The surface covered by the binder lay on a proteasome beta subunit from Giardia. It combined the target's N-terminal stretch with a neighbouring helix, nearby loops and short pieces of strand, and mixed aromatic and aliphatic side chains with charged ones. All structures and binding effects described here were computed, and none was measured in a laboratory.

Target sequence: MPLKDLDFDPYTDNGGTIIAIAGPDFAIIAGDTRLSEGYNILSRNVRKVFPVTDKIVYAASGMHADVQRLIKHMKIESTEYYLKTQKEIAIEQFIRLLSAMMYYRRSFPWYTSSIVAGIDSEGKGAVYSYDVIGSTLRTRYGSAGTGNAMICPILDEAILSKNEAEITREFAFELIQSAFRSCAERDIYTGDSVVAMCISADGIQERTFELRKD

Starting binder, a 91-residue minibinder: GPDDDDGPGVPLSPADFAEVMRRVIRSDPGNRFFVVKGFEFVAMVRQLAEEQGEPDPDAAERRAMRKVLRWLLKRNAENPEAAAAARRYLN

Predicted complex (target, then binder):
């Protein structure tokens, strides 16, 4: 790509899609690995899911430079929490710290669409979706990014008819696979591969699968 | 032309760019976010120019700096201190 054709747009959307599903004793959060700028693929192997502890994973799409800076700050804050309290940060505190970090910059926001997944203090799966200024809501599932509009009805149809116990790890992973593959057919900014992390009392299990690369 | 950011204006060094960015923040601290993004954009363009073997990476960097200044000028059209600092290095 000719360098003279690059424009400065500080609110650049690098694309990509995040899905998270809460189960009764686990949560799965996944993100594709494509990084885009306009119609150009900058990279095919960028992670959008970031473990914070063995029970908390942060994921985001939007402007990737902001995603990287925000998670770096949140990891520092989580380490400082441990040093001050002698306790590993729980998801309930992490979501409040993240909300505060985002709200502090409400006049020049982190340009991110963020989801936090993990295990709560009762051992239950938790998913928290954020707006750009740090407001959050706990849900049974969430999605974010360029594929969000295509993903939402797929998750609605598959999950709303099921009780909590029917959301097994196998069901959630297969749903995530199906949703990403369907999304990649229509969203040029979603592709290449997916990194999925299953969070439970036993820690994090990572799985990957391929998407179309065109 | 519209694609040529090496026009007849005052030469723009990285030090000059940094001073303009400091003035932009001083005149309106709300610009800090965009100044940070400007430095990141310039660094990215410089890195890509070197990786792609561009014959004049300094010129690519200067073009990127001028694009940032033009963007900040538009954003700060009603801030005379920020506008004056940026305009010196634009046509």
């Amino acid at each position: 790509m000719p360098l003279k054709d690059l424009d400065f747009d500080p609110y650049t959307d690098n694309g990509g899609t995040i899905i998270a599903i809460a189960g009764p004793d686990f949560a799965i959060i996944a993100g594709d690995t494509r990084l885009s700028e306009g119609y150009n693929i900058l990279s095919r192997n960028v992670r959008k899911v970031f473990p914070v502890t063995d029970k908390i994973v942060y994921a985001a799409s939007g402007m990737h430079a902001d995603v990287q800076r925000l998670i770096k700050h949140m990891k520092i804050e989580s380490t400082e929490y441990y040093l001050k309290t002698q306790k590993e940060i729980a998801i309930e505190q992490f979501i409040r710290l993240l909300s505060a970090m985002m709200y502090y910059r409400r006049s020049f926001p982190w340009y991110t669409s963020s989801i936090v997944a993990g295990i709560d203090s009762e051992g239950k799966g938790a998913v928290y979706s954020y707006d750009v200024i740090g407001s959050t809501l706990r849900t049974r599932y969430g999605s974010a990014g360029t594929g969000n509009a295509m993903i939402c009805p797929i998750l609605d149809e598959a999950i709303l008819s099921k009780n909590e116990a029917e959301i097994t790890r196998e069901f959630a992973f297969e749903l995530i696979q199906s949703a990403f593959r369907s999304c990649a057919e229509r969203d040029i900014y979603t592709g290449d591969s997916v990194v999925a992390m299953c969070i439970s009392a036993d820690g994090i299990q990572e799985r990957t699968f391929e998407l179309r690369k065109d | 032309g519209p694609d040529d950011d090496d026009g007849p204006g005052v030469p723009l060094s990285p030090a000059d760019f940094a001073e303009v960015m400091r003035r932009v923040i001083r005149s309106d601290p709300g610009n800090r976010f965009f100044v940070v993004k400007g430095f990141e954009f310039v660094a990215m363009v410089r890195q890509l120019a070197e990786e792609q073997g561009e014959p004049d990476p300094d010129a690519a960097e200067r073009r990127a700096m001028r694009k940032v200044l033009r963007w900040l000028l538009k954003r700060n059209a009603e801030n005379p201190e920020a506008a004056a600092a940026a305009r010196r290095y634009l046509n």

Each mutant was compared with the template, meaning the best design up to that point. The starting design, which could not be placed on the target with confidence, was the first template. Edits always refer to binder residues.

The first mutant combined K37->S in helix 2 with K67->N in helix 3, and predicted binding was reduced. Both edits traded a long, positively charged side chain for a short polar one. Neither mutant nor template had a reliable binding mode, so contacts could not explain the difference, and the lysines stayed.

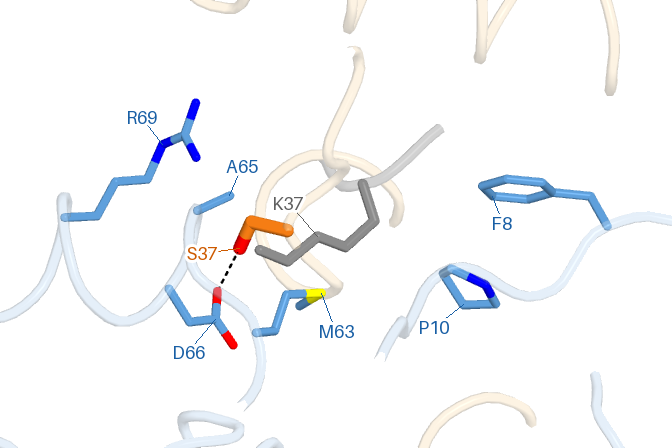
The K37->S edit near target F8, P10, M63 and D66, with the old side chain in gray, the new one in orange and target residues in blue. Only one of the repeated predictions is pictured each time, with dashes for its possible hydrogen bonds; some don't hold up in repeat predictions, and the text doesn't count them.

With G38->Y and F41->N in helix 2 and K67->P in helix 3, the next mutant underperformed in silico. Its position on the target was also uncertain. Proline tends to disrupt helices and asparagine offers little nonpolar surface, but no single cause could be established, and the edits were dropped.

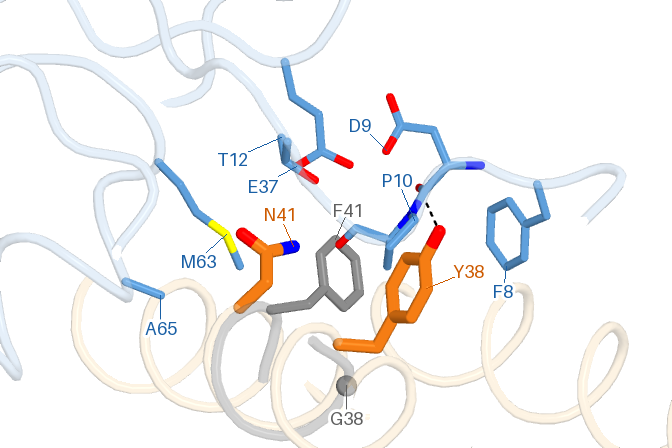
F41->N and G38->Y near target F8, P10 and M63, with the old binder superimposed on the new pose.

F41->W, A49->M and Q52->L, all in helix 2, together improved predicted binding. A well-defined complex now emerged. Binder W41 lay against target L6, D7 and F8, while M49 rested on target L3 and L52 just grazed it. Larger or more hydrophobic side chains plausibly suited this N-terminal stretch, although their separate contributions were unresolved. This mutant became the template.

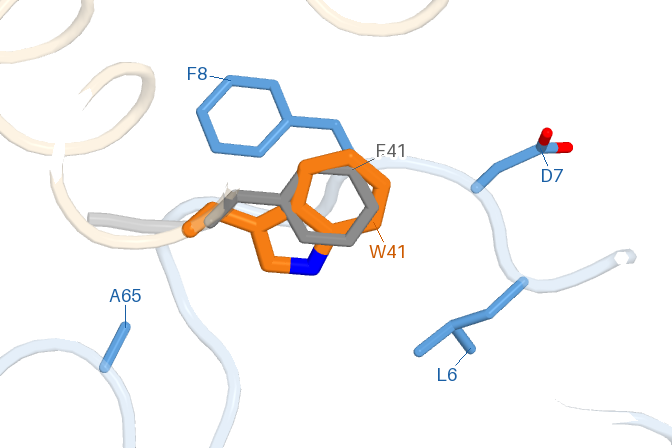
F41->W beside target L6, D7 and F8, with the old binder superimposed on the new pose.

When F39->L and L48->H in helix 2 were paired with K67->L, predicted affinity fell sharply. The binder no longer had a dependable placement. In the template, F39 made no consistent target contact, but L48 sat against target L3 and L35, and K67 lay along target L6 and hydrogen-bonded to the backbone of K4 and L6. A leucine side chain cannot make those bonds, and histidine is a polar substitute at a greasy site, so either could have contributed. The template was kept.

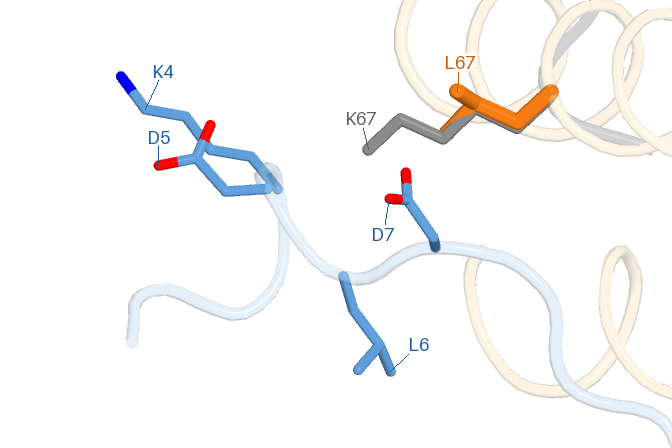
K67->L beside target K4, L6 and D7, with the mutant overlaid on the earlier pose.

The single edit E40->Q, in helix 2, was predicted to be strongly beneficial. The glutamate had rested on target A65 and R69 and formed a salt bridge with R105, but it also sat close to the negative charge of target D66. Glutamine kept the packing and hydrogen-bonded to D66. Replacing repulsion with a hydrogen bond apparently outweighed the lost salt bridge, which shows why a charged residue should be judged against all its neighbours. Q40 was carried forward in the new template.

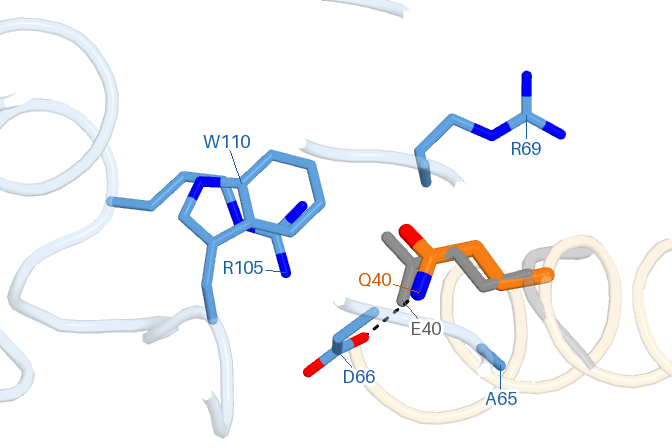
E40->Q among target A65, D66, R69 and R105.

A mutant with F33->N and Q47->Y, both in helix 2, underperformed by a wide margin in silico. Binder F33 had nestled among the target aromatics Y11, F108 and Y111, and Q47 had hydrogen-bonded to target Q68. The mutant could not be docked convincingly, perhaps because asparagine could not replace the ring or because tyrosine fitted the polar site poorly. Neither edit was retained.

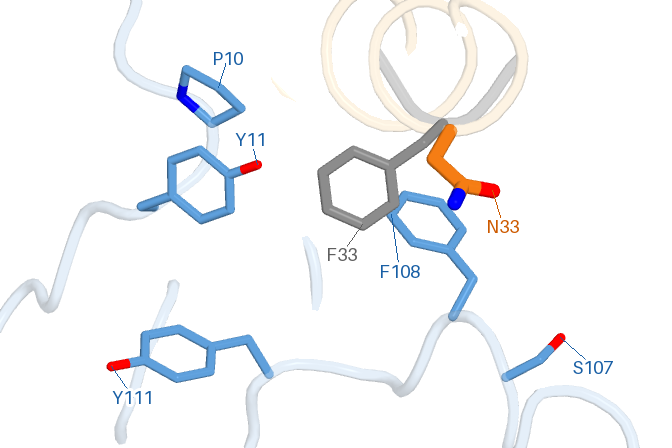
F33->N beside target Y11, F108 and Y111.

K67->N and W71->I, both in helix 3, greatly reduced predicted binding. The lysine had reached the target backbone at K4 and L6, and the tryptophan had covered target F8 and P10. Both replacements were smaller, and the loss of a clear binding mode may have reflected shorter reach, less covered surface, or both. The template stood.

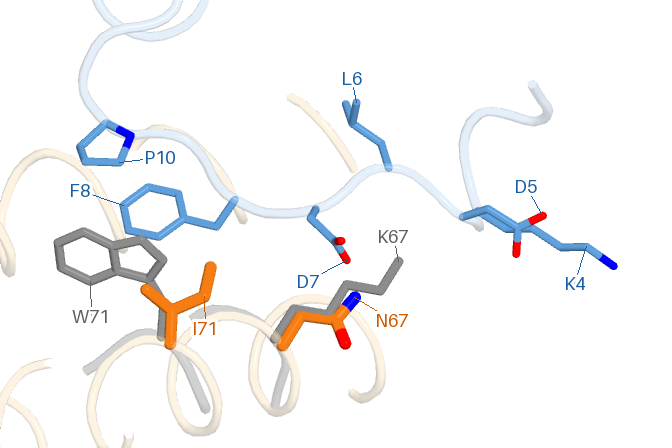
K67->N and W71->I near target K4, L6, F8 and P10, with the mutant overlaid on the earlier pose.

Q40->K, tested alone, was predicted to be highly deleterious. The glutamine's contacts with target A65, D66 and R69 gave way to an uncertain complex. Lysine might have been expected to pair with D66, but target R69 and R105 were also nearby. Since both glutamate and lysine fared much worse than glutamine, this mixed-charge patch seemed to disfavor a charge of either sign. Q40 stayed.

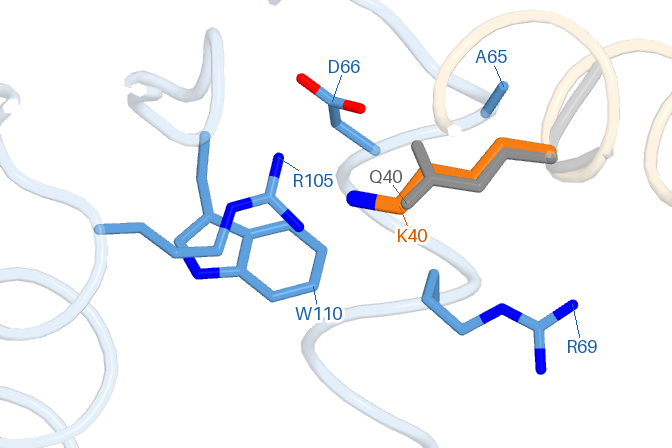
Q40->K among target D66, R69 and R105, with the mutant overlaid on the earlier pose.

With Q40->M, predicted affinity fell. Methionine preserved a defined complex and leaned on target A65, D66, R69 and W110, but its side chain could not supply the hydrogen bond to D66. Elsewhere, binder L48 lost contact with target L35. The penalty was smaller than with lysine, suggesting that a neutral side chain was tolerated and a neutral, polar one preferred. The template was unchanged.

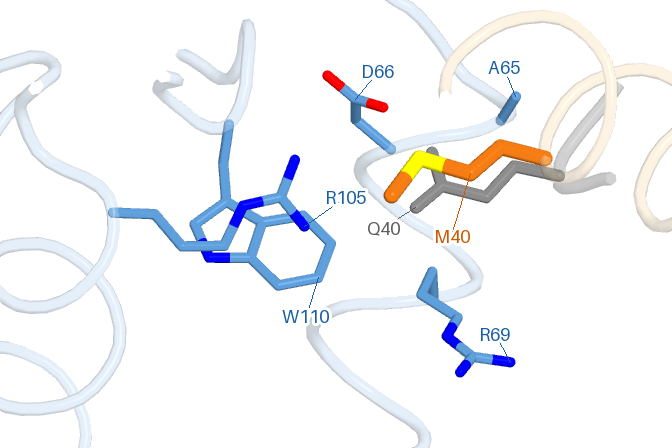
Q40->M near target A65, D66, R69 and W110.

Combining F33->L, Q47->Y and K67->R reduced predicted binding severely. No trustworthy complex remained, although leucine was still hydrophobic and arginine still positive. Ring shape may have mattered against the target aromatics, as may lysine's geometry at the backbone of target K4 and L6. However, Q47->Y was shared with an earlier losing mutant and could have accounted for both results. All were discarded.

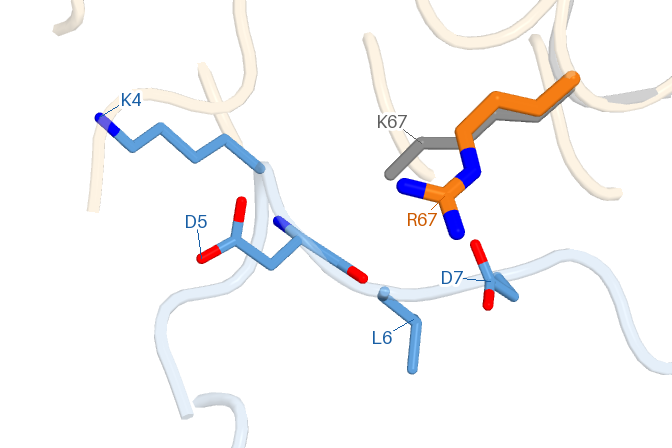
K67->R beside target K4, L6 and D7, with the mutant overlaid on the earlier pose.

For W41->A on its own, predicted affinity dropped steeply. The indole ring had spread over target L6, D7 and F8, a surface that a methyl group could not cover, and the binder's placement became unreliable. This isolated edit supported a role for W41 as an anchor, and the tryptophan was kept.

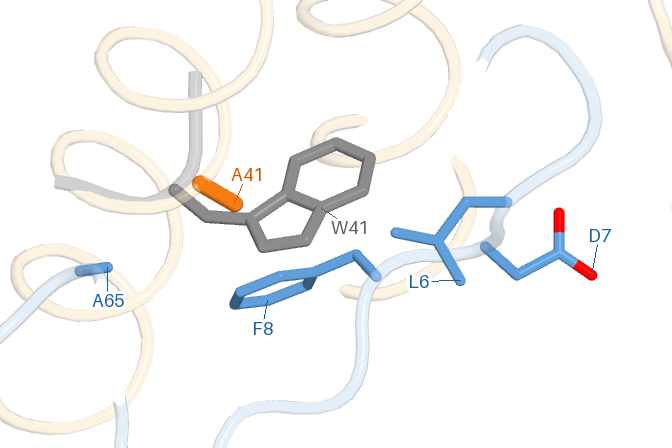
W41->A beside target L6, D7 and F8, with the mutant overlaid on the earlier pose.

The helix 2 edits G38->D, A43->L and L48->Q were jointly predicted to be very deleterious. In the template, G38 only brushed target F8, A43 had no lasting target contact, and L48 met target L3 and L35. The mutant had no well-supported binding mode. A charge beside F8 or an amide against the target leucines could explain this, though an effect of L43 on the fold was not excluded. None was adopted.

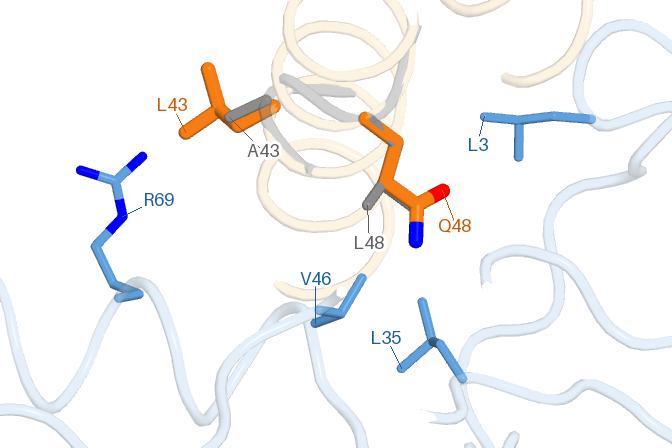
L48->Q and A43->L with target L3, L35, V46 and R69, the mutant overlaid on the earlier pose.

F33->R together with Q47->R underperformed badly in silico. The edits put positive charges where the template had a ring against target Y11, F108 and Y111 and an amide bonded to target Q68, and the modelled complex became doubtful. The target's own arginines nearby may have made these charges unwelcome. Because position 33 never changed without position 47, its individual importance remained uncertain. The template was retained.

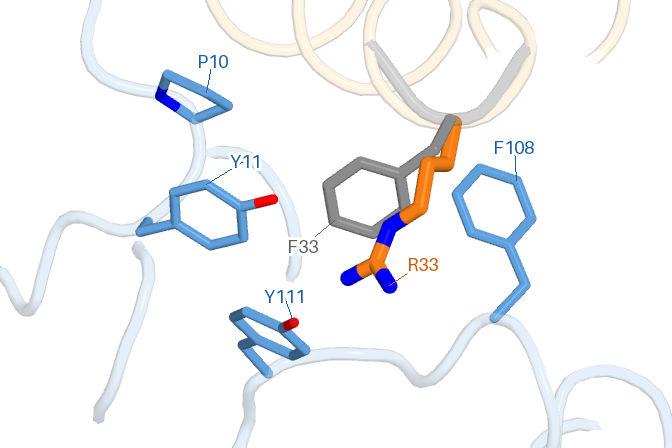
F33->R beside target Y11, F108 and Y111, with the mutant overlaid on the earlier pose.

Under K37->Q and Q47->E, predicted binding was much reduced. Binder K37 had run along target F8, P10 and M63 and formed a salt bridge with D66, despite lying near the positive R105. Glutamine could not keep that ion pair, while glutamate at 47 lacked the amide that had bonded to target Q68. Either change may have cost the binder its defined placement, and both were rejected.

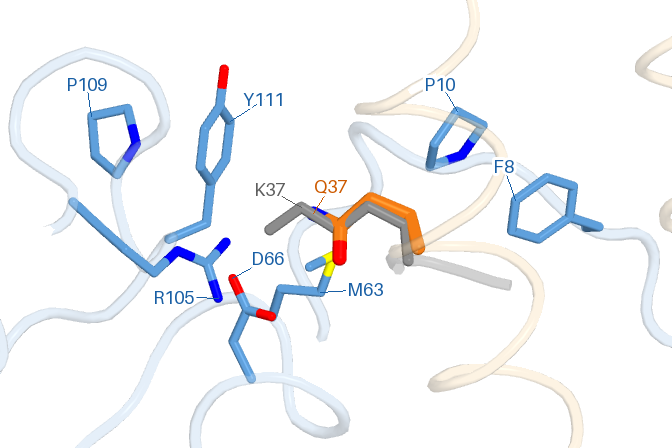
K37->Q among target F8, P10, M63, D66 and R105.

The mutant carrying V36->Y and M49->A, both in helix 2, outperformed the template in silico. Valine had only skimmed target R105, whereas tyrosine lay against target R69, a reasonable partner for an aromatic ring. Alanine gave up most of methionine's contact with target L3. Elsewhere, binder F33 lost target Y11 but gained R105, F34 gained F108, and K37 formed a hydrogen bond to the backbone of target P10. Binder Q40 lost its bond to D66 and bonded to target Q68 instead. The benefit may have come from this resettling, and neither edit could be credited alone. Both were kept.

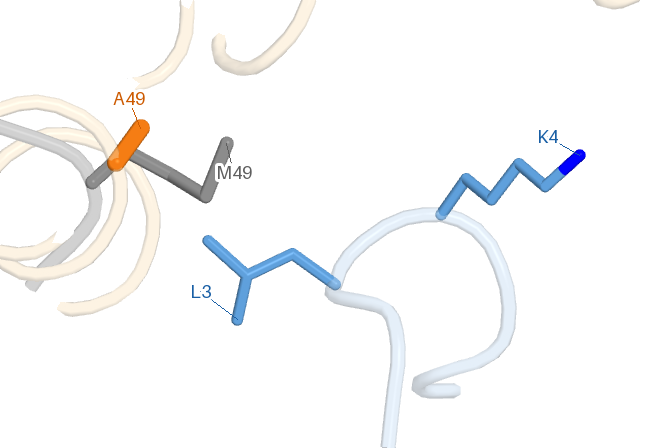
M49->A beside target L3 and K4.

That mutant was the best design overall, with a confidently modelled interface and far better predicted binding than the start. It carried V36->Y, E40->Q, F41->W and Q52->L, with position 49 back to its original alanine.

Final sequence: GPDDDDGPGVPLSPADFAEVMRRVIRSDPGNRFFVYKGFQWVAMVRQLAEELGEPDPDAAERRAMRKVLRWLLKRNAENPEAAAAARRYLN

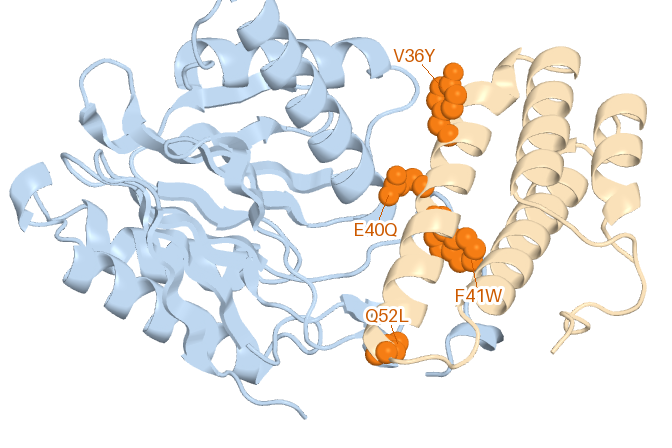
The whole final complex, with the target in pale blue, the binder in pale orange and side chains that differ from the start as orange spheres.

The predictions favored a binder that met this target with helices 2 and 3. The clearest preferences, backed by single edits, were a large aromatic side chain at binder position 41, covering target L6, D7 and F8, and a neutral, polar glutamine at 40, beside target A65, Q68 and R69. Alanine at 41 and either charge at 40 were strongly disfavored, and methionine at 40 less so.

The remaining preferences rested on grouped edits and modelled contacts. They pointed to aromatic rings at binder positions 33 and 34 against target F108, at 36 against target R69, and at 71 over target F8 and P10. Leucines at 48 and 52 suited target L3, and glutamine at 47 suited target Q68. Lysines at 37 and 67 formed salt bridges with target D66 and D7 respectively, while also bonding to the target backbone. Overall, the predictions favored keeping those lysines, avoiding polar replacements at the hydrophobic contacts, and leaving charge out of the spot where the target's acidic and basic side chains met.